The site poses a mixed chemical problem. On this DUF3240 domain-containing protein from Hyphomicrobiales, helices present aliphatic and aromatic side chains among lysines, arginines and glutamates, so a binder must cover nonpolar surface while accommodating charges of both signs.

Target sequence: MQIVEVFLPLDTGSGIPIEPEIIEGIVGGLADRFGGATAFTRAPADGLWKQGATMQKDRILIIEVMVSELDQGWWKKYRTKLEREFEQDEVLIRVTSCRTI

Starting nanobody (VHH) sequence: QVQLQESGGGLVQAGGSLRLSCTTSGFILNFNAMSWFRQAPGEEREFVGAIDITDGSTDYADSVKGRFTISRDNAKNTFYLQMNSLKTEDTAVYYCAASQNDEPTYSDERSYNYWGQGTQVTVSS

Predicted structure:
Amino acid sequence: MQIVEVFLPLDTGSGIPIEPEIIEGIVGGLADRFGGATAFTRAPADGLWKQGATMQKDRILIIEVMVSELDQGWWKKYRTKLEREFEQDEVLIRVTSCRTI
Amino acid sequence: QVQLQESGGGLVQAGGSLRLSCTTSGFILNFNAMSWFRQAPGEEREFVGAIDITDGSTDYADSVKGRFTISRDNAKNTFYLQMNSLKTEDTAVYYCAASQNDEPTYSDERSYNYWGQGTQVTVSS
Repeated sequence: MQIVEVFLPLDTGSGIPIEPEIIEGIVGGLADRFGGATAFTRAPADGLWKQGATMQKDRILIIEVMVSELDQGWWKKYRTKLEREFEQDEVLIRVTSCRTI
Repeated sequence: QVQLQESGGGLVQAGGSLRLSCTTSGFILNFNAMSWFRQAPGEEREFVGAIDITDGSTDYADSVKGRFTISRDNAKNTFYLQMNSLKTEDTAVYYCAASQNDEPTYSDERSYNYWGQGTQVTVSS
């Protein structure tokens, strides 16, 4: 089993908010293809940065799917489609090996 | 199950325009290519045009090049065929199709995993 994590900004590279239908389509499409998907936003940890640190970047959407076998060709094309849709030079997709009980 | 549904067909006079829509229950970014085919009575189904979802490039049959334009709206899960300067020989049932193949041959029906039911376009003189 492998966990695939897709990291997406909540706005385009030009600062335009992503249409909710696109987000819903991505999550729904991955859930349909892989039998489920989990989406959540991630913010920086609090305590260490409030004392004078400049808050960095806006929230990042993380979409997580579990796959029994990684189709690298499909994921590379999917990453390219996301890069065009979100106007990003690079979309991060992280893969972690795992097992379930 | 992924489903495709065409709409927008009808009767139009030669020289006129018509826009076909294809709505998919699957998200467009899950496909690698989307296309239009057509079939006139007594004829084999023929390629009209396609769009590559990865790079956005389009390809058209010579008979429609310059008159037909393919576009999409990912937020609406909808794929379009704009048909201009229609001719009586454009009369056919139009089908939309979608492919998940990594390297589809756009004009080859076997590259497409999903097909719509078709919509009738009739061009009168």

All structures and binding effects described here are computed predictions, not laboratory measurements. Residues are numbered sequentially along each chain, without an antibody numbering scheme.

In the starting binder, CDR1 rests Phe27 on target Ile22, Gly25 and Ile26, and hydrogen-bonds to target Lys81 through Asn32 and the backbones of Leu29 and Phe31. In CDR2, Ile53 and Thr54 lie against target Lys81 and Thr80, respectively. Each trial mutates the reference, the best design so far, which is initially this starting binder.

## Trial 1: N32Y

On this prediction, N32Y would make binding much weaker. Asn32 in CDR1 hydrogen-bonds to target Lys81, and the bulkier tyrosine may be unable to preserve that geometry. The mutant has no reliable modelled pose to confirm this.

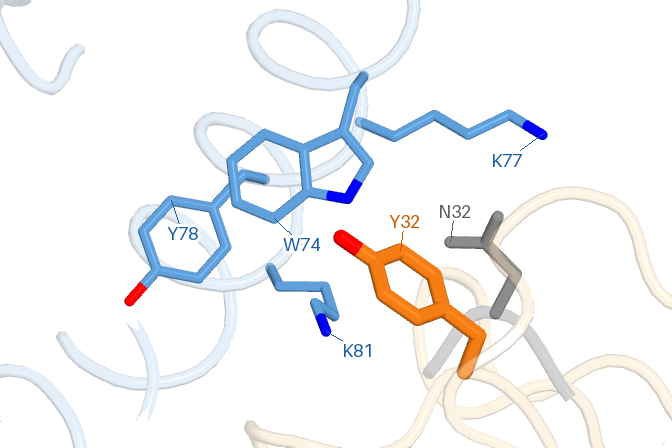
N32Y near target Trp74, Lys77, Tyr78 and Lys81, with the old side chain gray, the new one orange and target residues blue. Each close-up shows one of several predicted models, with close polar atoms joined by dashes; the text follows the consensus of the predictions, so the two can differ.

## Trial 2: N32E/I53W

Following N32E/I53W, the predicted complex is far less stable. Binder Asn32 and Ile53 both contact target Lys81 in the reference. Glutamate could in principle pair with lysine, but the new contacts are uncertain, and its effect cannot be separated from that of the large tryptophan.

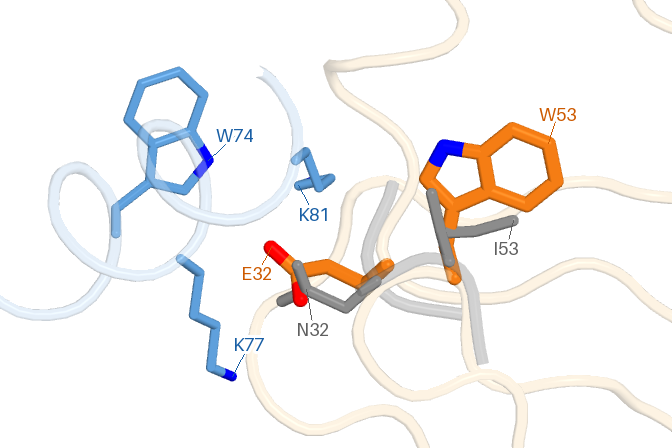
N32E/I53W near target Trp74, Lys77 and Lys81.

## Trial 3: I53L/D55E

In this binder, I53L/D55E reduces predicted binding. In CDR2, Ile53 lies against target Lys81, while Asp55 only grazes target Arg84. One mutation moves a side-chain branch and the other lengthens an acid; without a dependable pose, the cause remains open.

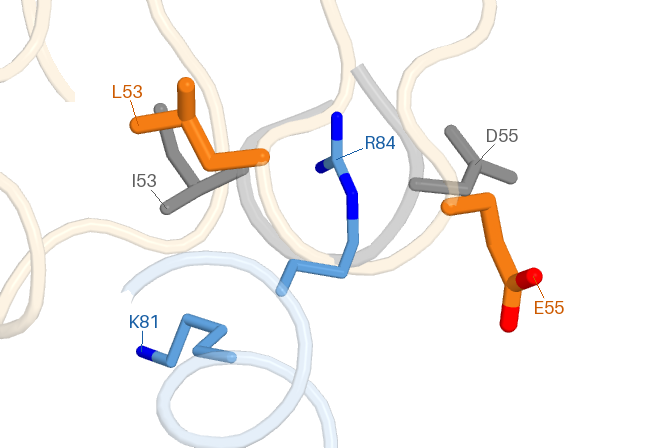
I53L/D55E beside target Lys81 and Arg84.

## Trial 4: F27W/G56D

F27W/G56D is predicted to make binding much weaker. Binder Phe27 covers target Ile22, Gly25 and Ile26, whereas Gly56 in CDR2 scarcely reaches target Arg84. Tryptophan may be too large for that patch, but the mutant cannot be placed reliably, and the aspartate may also contribute.

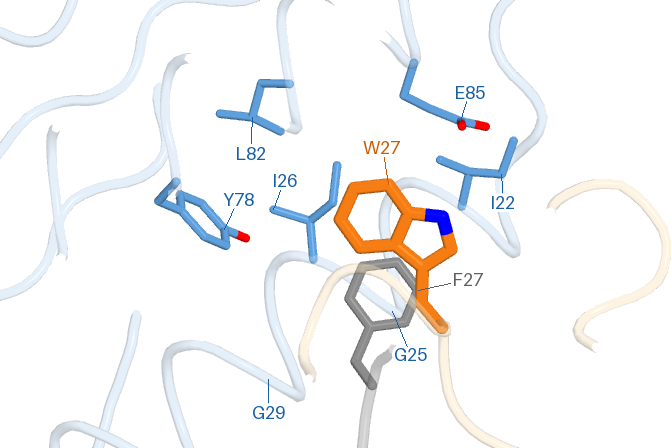
F27W with nearby target residues, including Ile22, Gly25 and Ile26.

## Trial 5: G56W

Following G56W, the modelled complex is less stable. Like glycine, tryptophan at this CDR2 position makes only marginal contact with target Arg84. Binder Arg72 and Asp102 gain salt bridges to target Glu85 and Arg33, respectively. However, the framework loses its Asn74 hydrogen bond to target Glu85 and its Ala75 contact with target Ile22, which may outweigh those gains.

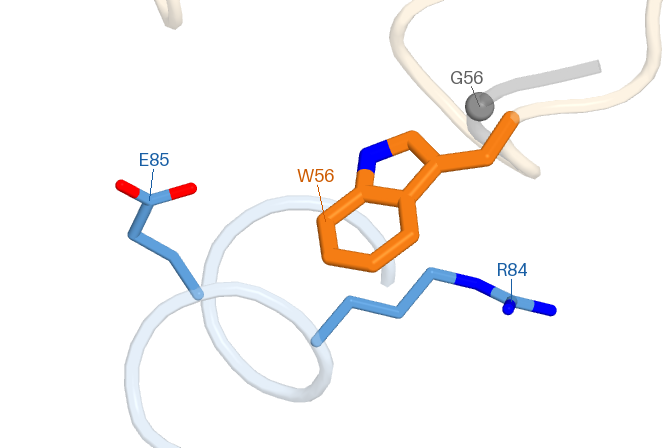
G56W near target Arg84 and Glu85.

## Trial 6: F27H/N32W

F27H/N32W reduces computed binding. Binder Trp32 trades the asparagine's hydrogen bond for packing against target Trp74, Lys77, Tyr78 and Lys81, while His27 keeps target Gly25 but loses both isoleucines. Despite some gains elsewhere, binder Ile53 and Thr54 also lose their packing, suggesting that the new contacts come at the expense of established ones.

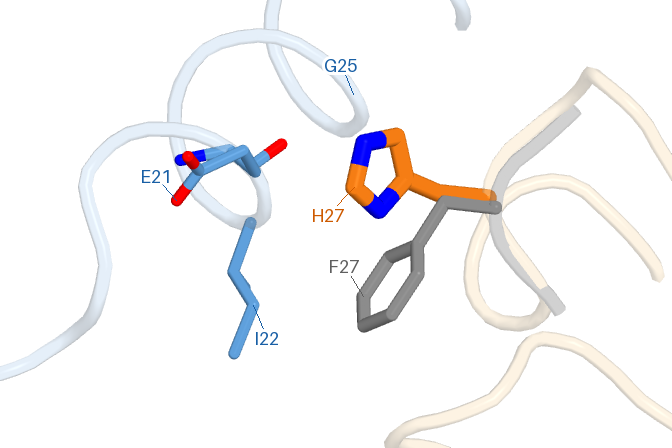
F27H near target Glu21, Ile22 and Gly25, with the old binder superimposed on the new pose.

## Trial 7: T54Q

On this prediction, T54Q would weaken binding greatly. Thr54 in CDR2 sits against target Thr80. Its compact, branched side chain may fit beside the helix better than a long, flexible amide, although the mutant's contacts are unresolved.

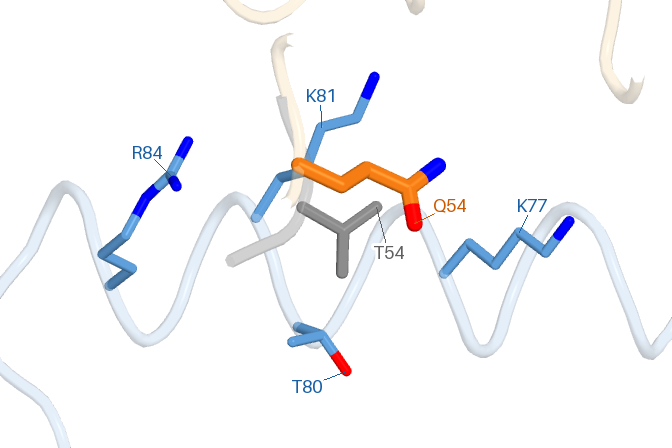
T54Q beside target Lys77, Thr80, Lys81 and Arg84.

## Trial 8: F27S

Following F27S, the complex is expected to be far less stable. No trustworthy pose emerges, but small, polar serine probably cannot replace the phenyl ring with which CDR1 covers target Ile22, Gly25 and Ile26. A helical glycine leaves an exposed surface well suited to a flat ring.

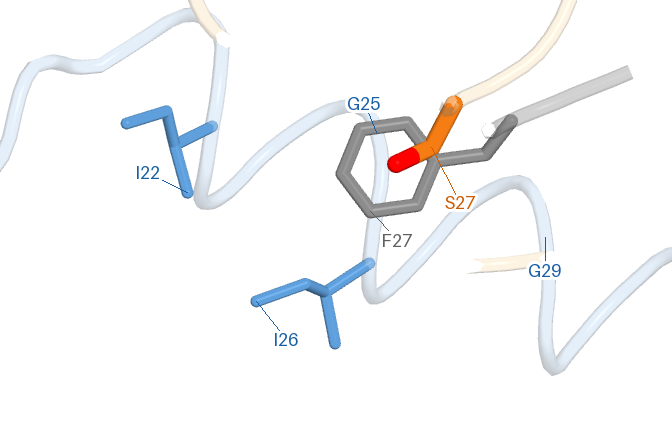
F27S facing target Ile22, Gly25, Ile26 and Gly29.

## Trial 9: L29F

In this binder, L29F does not appreciably alter predicted binding. Phe29 in CDR1 retains leucine's packing and backbone hydrogen bond with target Lys81, and adds target Ile26, Tyr78, Leu82 and Glu85. New polar contacts also form, but losses may offset them: binder Phe27 leaves target Ile26, Asn32 loses its hydrogen bond, and Thr54 leaves target Thr80. The starting binder remains the reference.

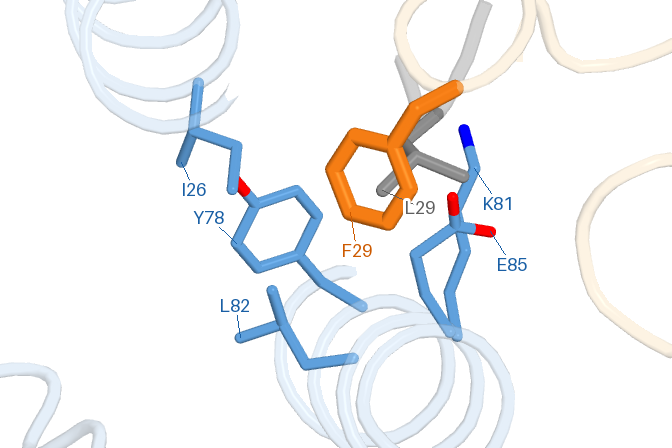
L29F among target Ile26, Tyr78, Lys81, Leu82 and Glu85.

## Trial 10: F27Y/L29D

F27Y/L29D is predicted to make binding much weaker. These CDR1 mutations add a hydroxyl to the ring over target Ile22 and Ile26 and replace the leucine against target Lys81 with a short acid. Added polarity may be costly at either position, but the binding geometry is uncertain.

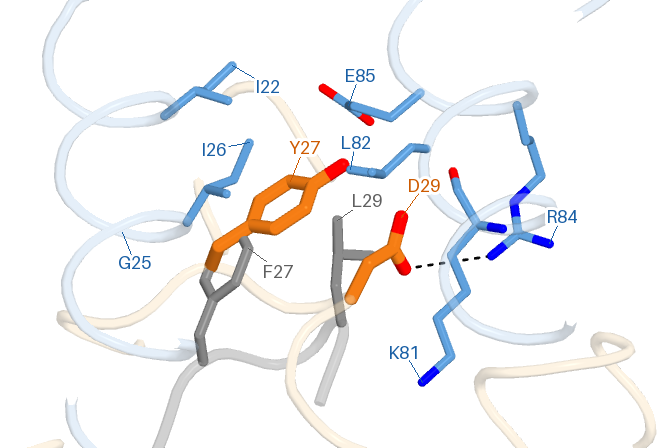
F27Y/L29D with target residues including Ile22, Ile26, Lys81 and Glu85.

## Trial 11: N30M/D55E

Following N30M/D55E, the predicted complex is more stable. In CDR1, Asn30 only skims the target, whereas Met30 packs against target Gly29, Arg33, Trp74 and Tyr78, a largely nonpolar surface suited to a flexible thioether. In CDR2, Glu55 forms a salt bridge with target Arg84, which the shorter aspartate hardly reaches. Either mutation or both may be responsible, and both enter the reference.

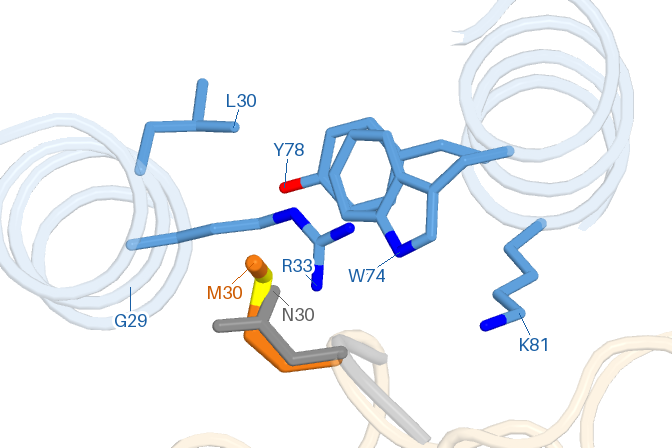
N30M among target Gly29, Leu30, Arg33, Trp74, Tyr78 and Lys81.

## Trial 12: T54P

T54P sharply reduces computed binding. Binder Thr54 now contacts target Thr80 and Lys81 and makes a backbone hydrogen bond to target Arg84; proline keeps only the Lys81 contact. The binder also loses its Glu55 salt bridge and Leu29 packing on Lys81, suggesting that proline's constrained backbone disturbs the fit of CDR2 and its neighbours.

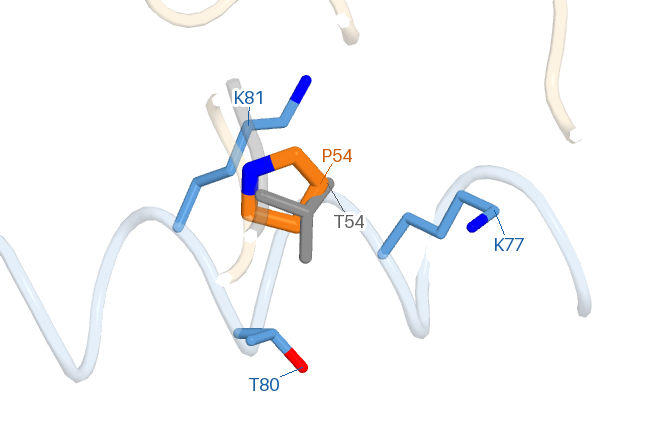
T54P beside target Lys77, Thr80 and Lys81.

## Trial 13: M30L/I53E

On this prediction, M30L/I53E would make binding much weaker. Branched leucine may not match the reach of binder Met30 toward target Trp74 and Tyr78, and glutamate may not replace the nonpolar contact of Ile53 with target Lys81. With no reliable pose, both explanations remain tentative.

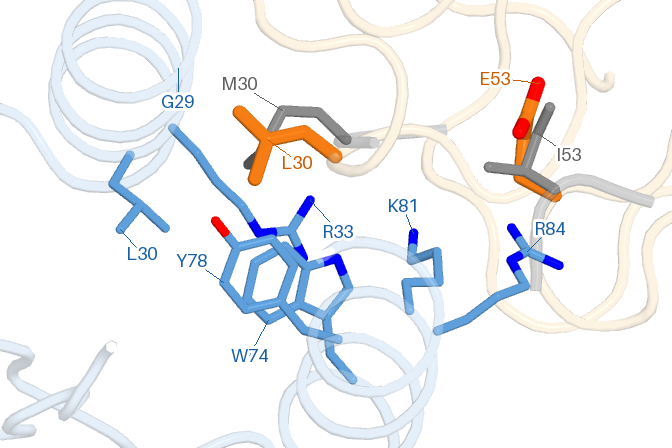
M30L/I53E with target residues including Trp74, Tyr78, Lys81 and Arg84.

## Trial 14: G56S/Q100V

Following G56S/Q100V, the modelled complex is more stable. Neither position 56 in CDR2 nor position 100 in CDR3 contacts the target consistently, before or after mutation, so the contacts do not explain the gain. Both mutations are carried forward.

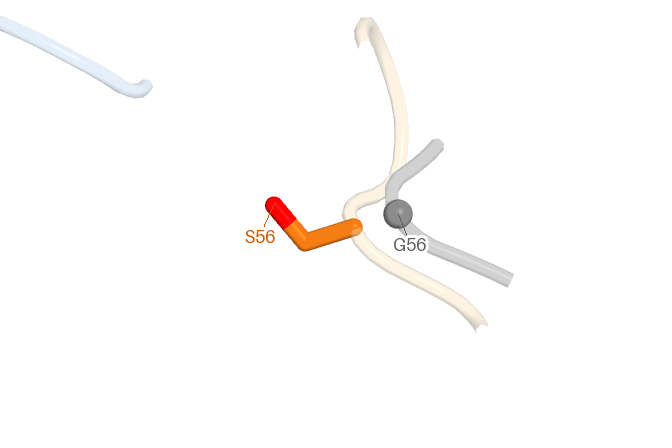
G56S, with no target residue close enough to be drawn.

## Trial 15: M30G/F31L

In this binder, M30G/F31L greatly reduces predicted binding. Glycine removes the CDR1 side chain that spans target Gly29, Arg33, Trp74 and Tyr78, while leucine replaces a residue whose backbone bonds to target Lys81. Lost packing and a looser loop are plausible causes, though the new arrangement is unresolved.

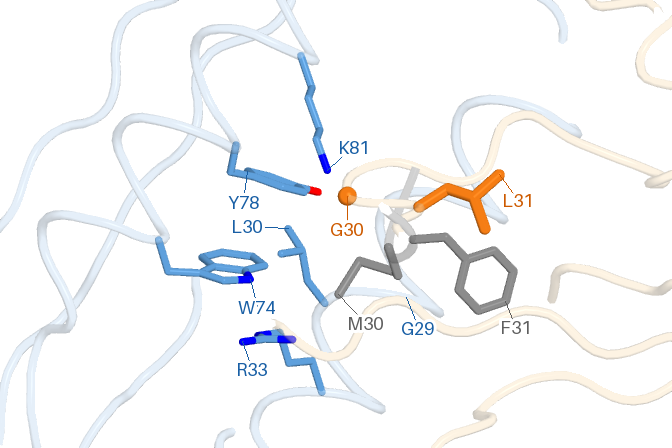
M30G/F31L with target residues including Arg33, Trp74, Tyr78 and Lys81.

## Trial 16: M30N/E55D

M30N/E55D is expected to make binding much weaker. Of methionine's four target partners, binder Asn30 retains only Gly29, adding a hydrogen bond to its backbone. Binder Asp55 makes a backbone hydrogen bond to target Arg84 in place of the salt bridge. This reversal supports the value of the Met30 and Glu55 pair without separating their contributions.

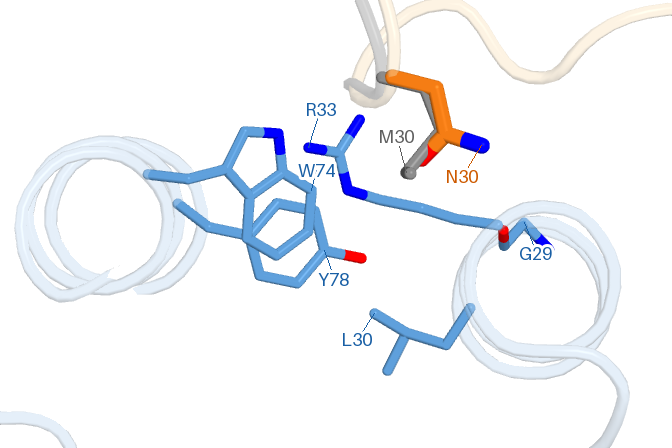
M30N near target Gly29, Leu30, Arg33, Trp74 and Tyr78.

## Trial 17: F31W

Following F31W, the computed complex is less stable. Both residues at this CDR1 position make the same backbone hydrogen bond to target Lys81, so the contacts leave the loss unexplained.

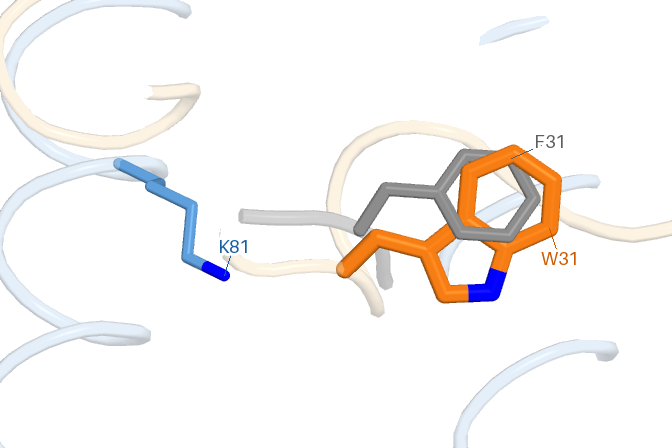
F31W beside target Lys81.

## Trial 18: G26Q

In this binder, G26Q boosts predicted binding. Gly26 in CDR1 has no persistent target contact, while glutamine brushes target Gly29 and Asp32. Binder Thr54 also gains packing against target Lys77. With so little direct contact, the benefit may come from how the loops settle. G26Q joins the reference.

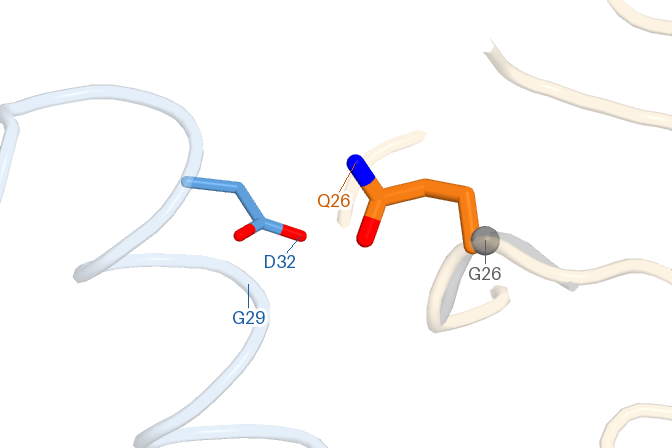
G26Q near target Gly29 and Asp32.

## Trial 19: F27Y/N32M

On this prediction, F27Y/N32M would make binding much weaker. Binder Tyr27 preserves the ring's packing and adds a hydrogen bond to target Glu85. Binder Met32 contacts target Trp74 but gives up the hydrogen bond to target Lys81, and binder Asp102 approaches the like-charged target Asp71. The lost bond and repulsion may dominate, although neither mutation is isolated.

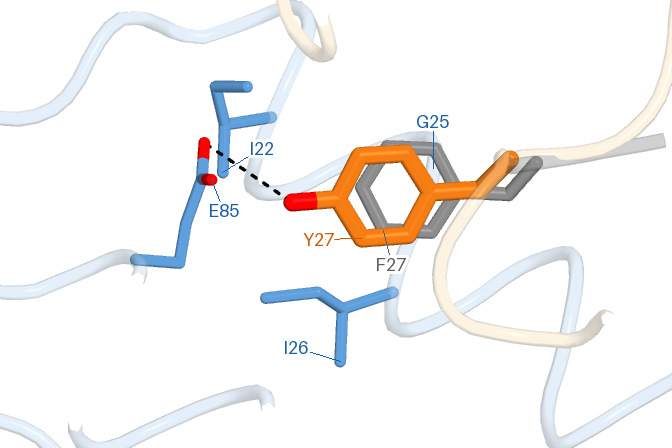
F27Y beside target Ile22, Gly25, Ile26 and Glu85.

## Final design and site preferences

The best design is the reference from trial 18, carrying G26Q/N30M/D55E/G56S/Q100V. It has a confidently modelled interface and is predicted to bind far better than the starting nanobody.

Final sequence: QVQLQESGGGLVQAGGSLRLSCTTSQFILMFNAMSWFRQAPGEEREFVGAIDITESSTDYADSVKGRFTISRDNAKNTFYLQMNSLKTEDTAVYYCAASVNDEPTYSDERSYNYWGQGTQVTVSS

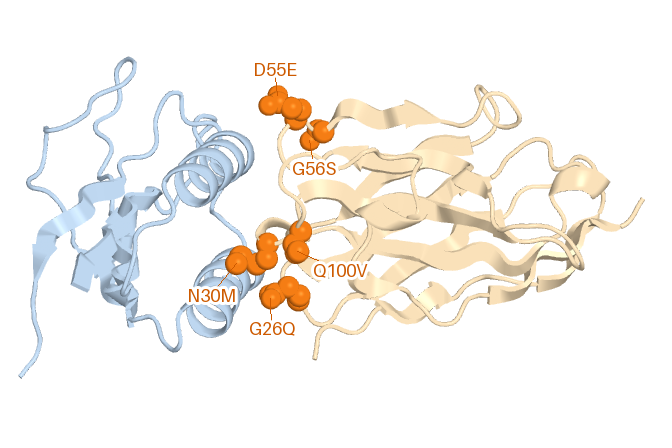
The whole final complex, with the target pale blue, the binder pale orange and side chains that differ from the start shown as orange spheres.

The predictions favor a binder that surrounds target Lys81, using hydrogen bonds from Asn32 and the backbones of Leu29 and Phe31, together with nonpolar packing from Leu29 and Ile53. Phenylalanine is tolerated at binder position 29 without clear benefit. Nearby, they favor a phenyl ring at binder position 27 over target Ile22, Gly25 and Ile26, and a compact threonine at 54 against target Lys77, Thr80 and Lys81.

Flexible, nonpolar Met30 and acidic Glu55 in the binder are favored as a pair, reaching the target's Trp74 and Tyr78 patch and Arg84, respectively. Binder Gln26 and the Ser56 and Val100 pair appear to help with little or no direct contact. Framework Asn74 and Ala75 and CDR3 Asp102 complete the interface but are untested.

The predictions disfavor serine at binder position 27, glutamine or proline at 54, tryptophan at 31 or 56, and every tested design that replaces Phe27, Asn32 or Ile53, although most of those carry a second mutation. Added bulk is best avoided where it displaces established contacts around target Lys81.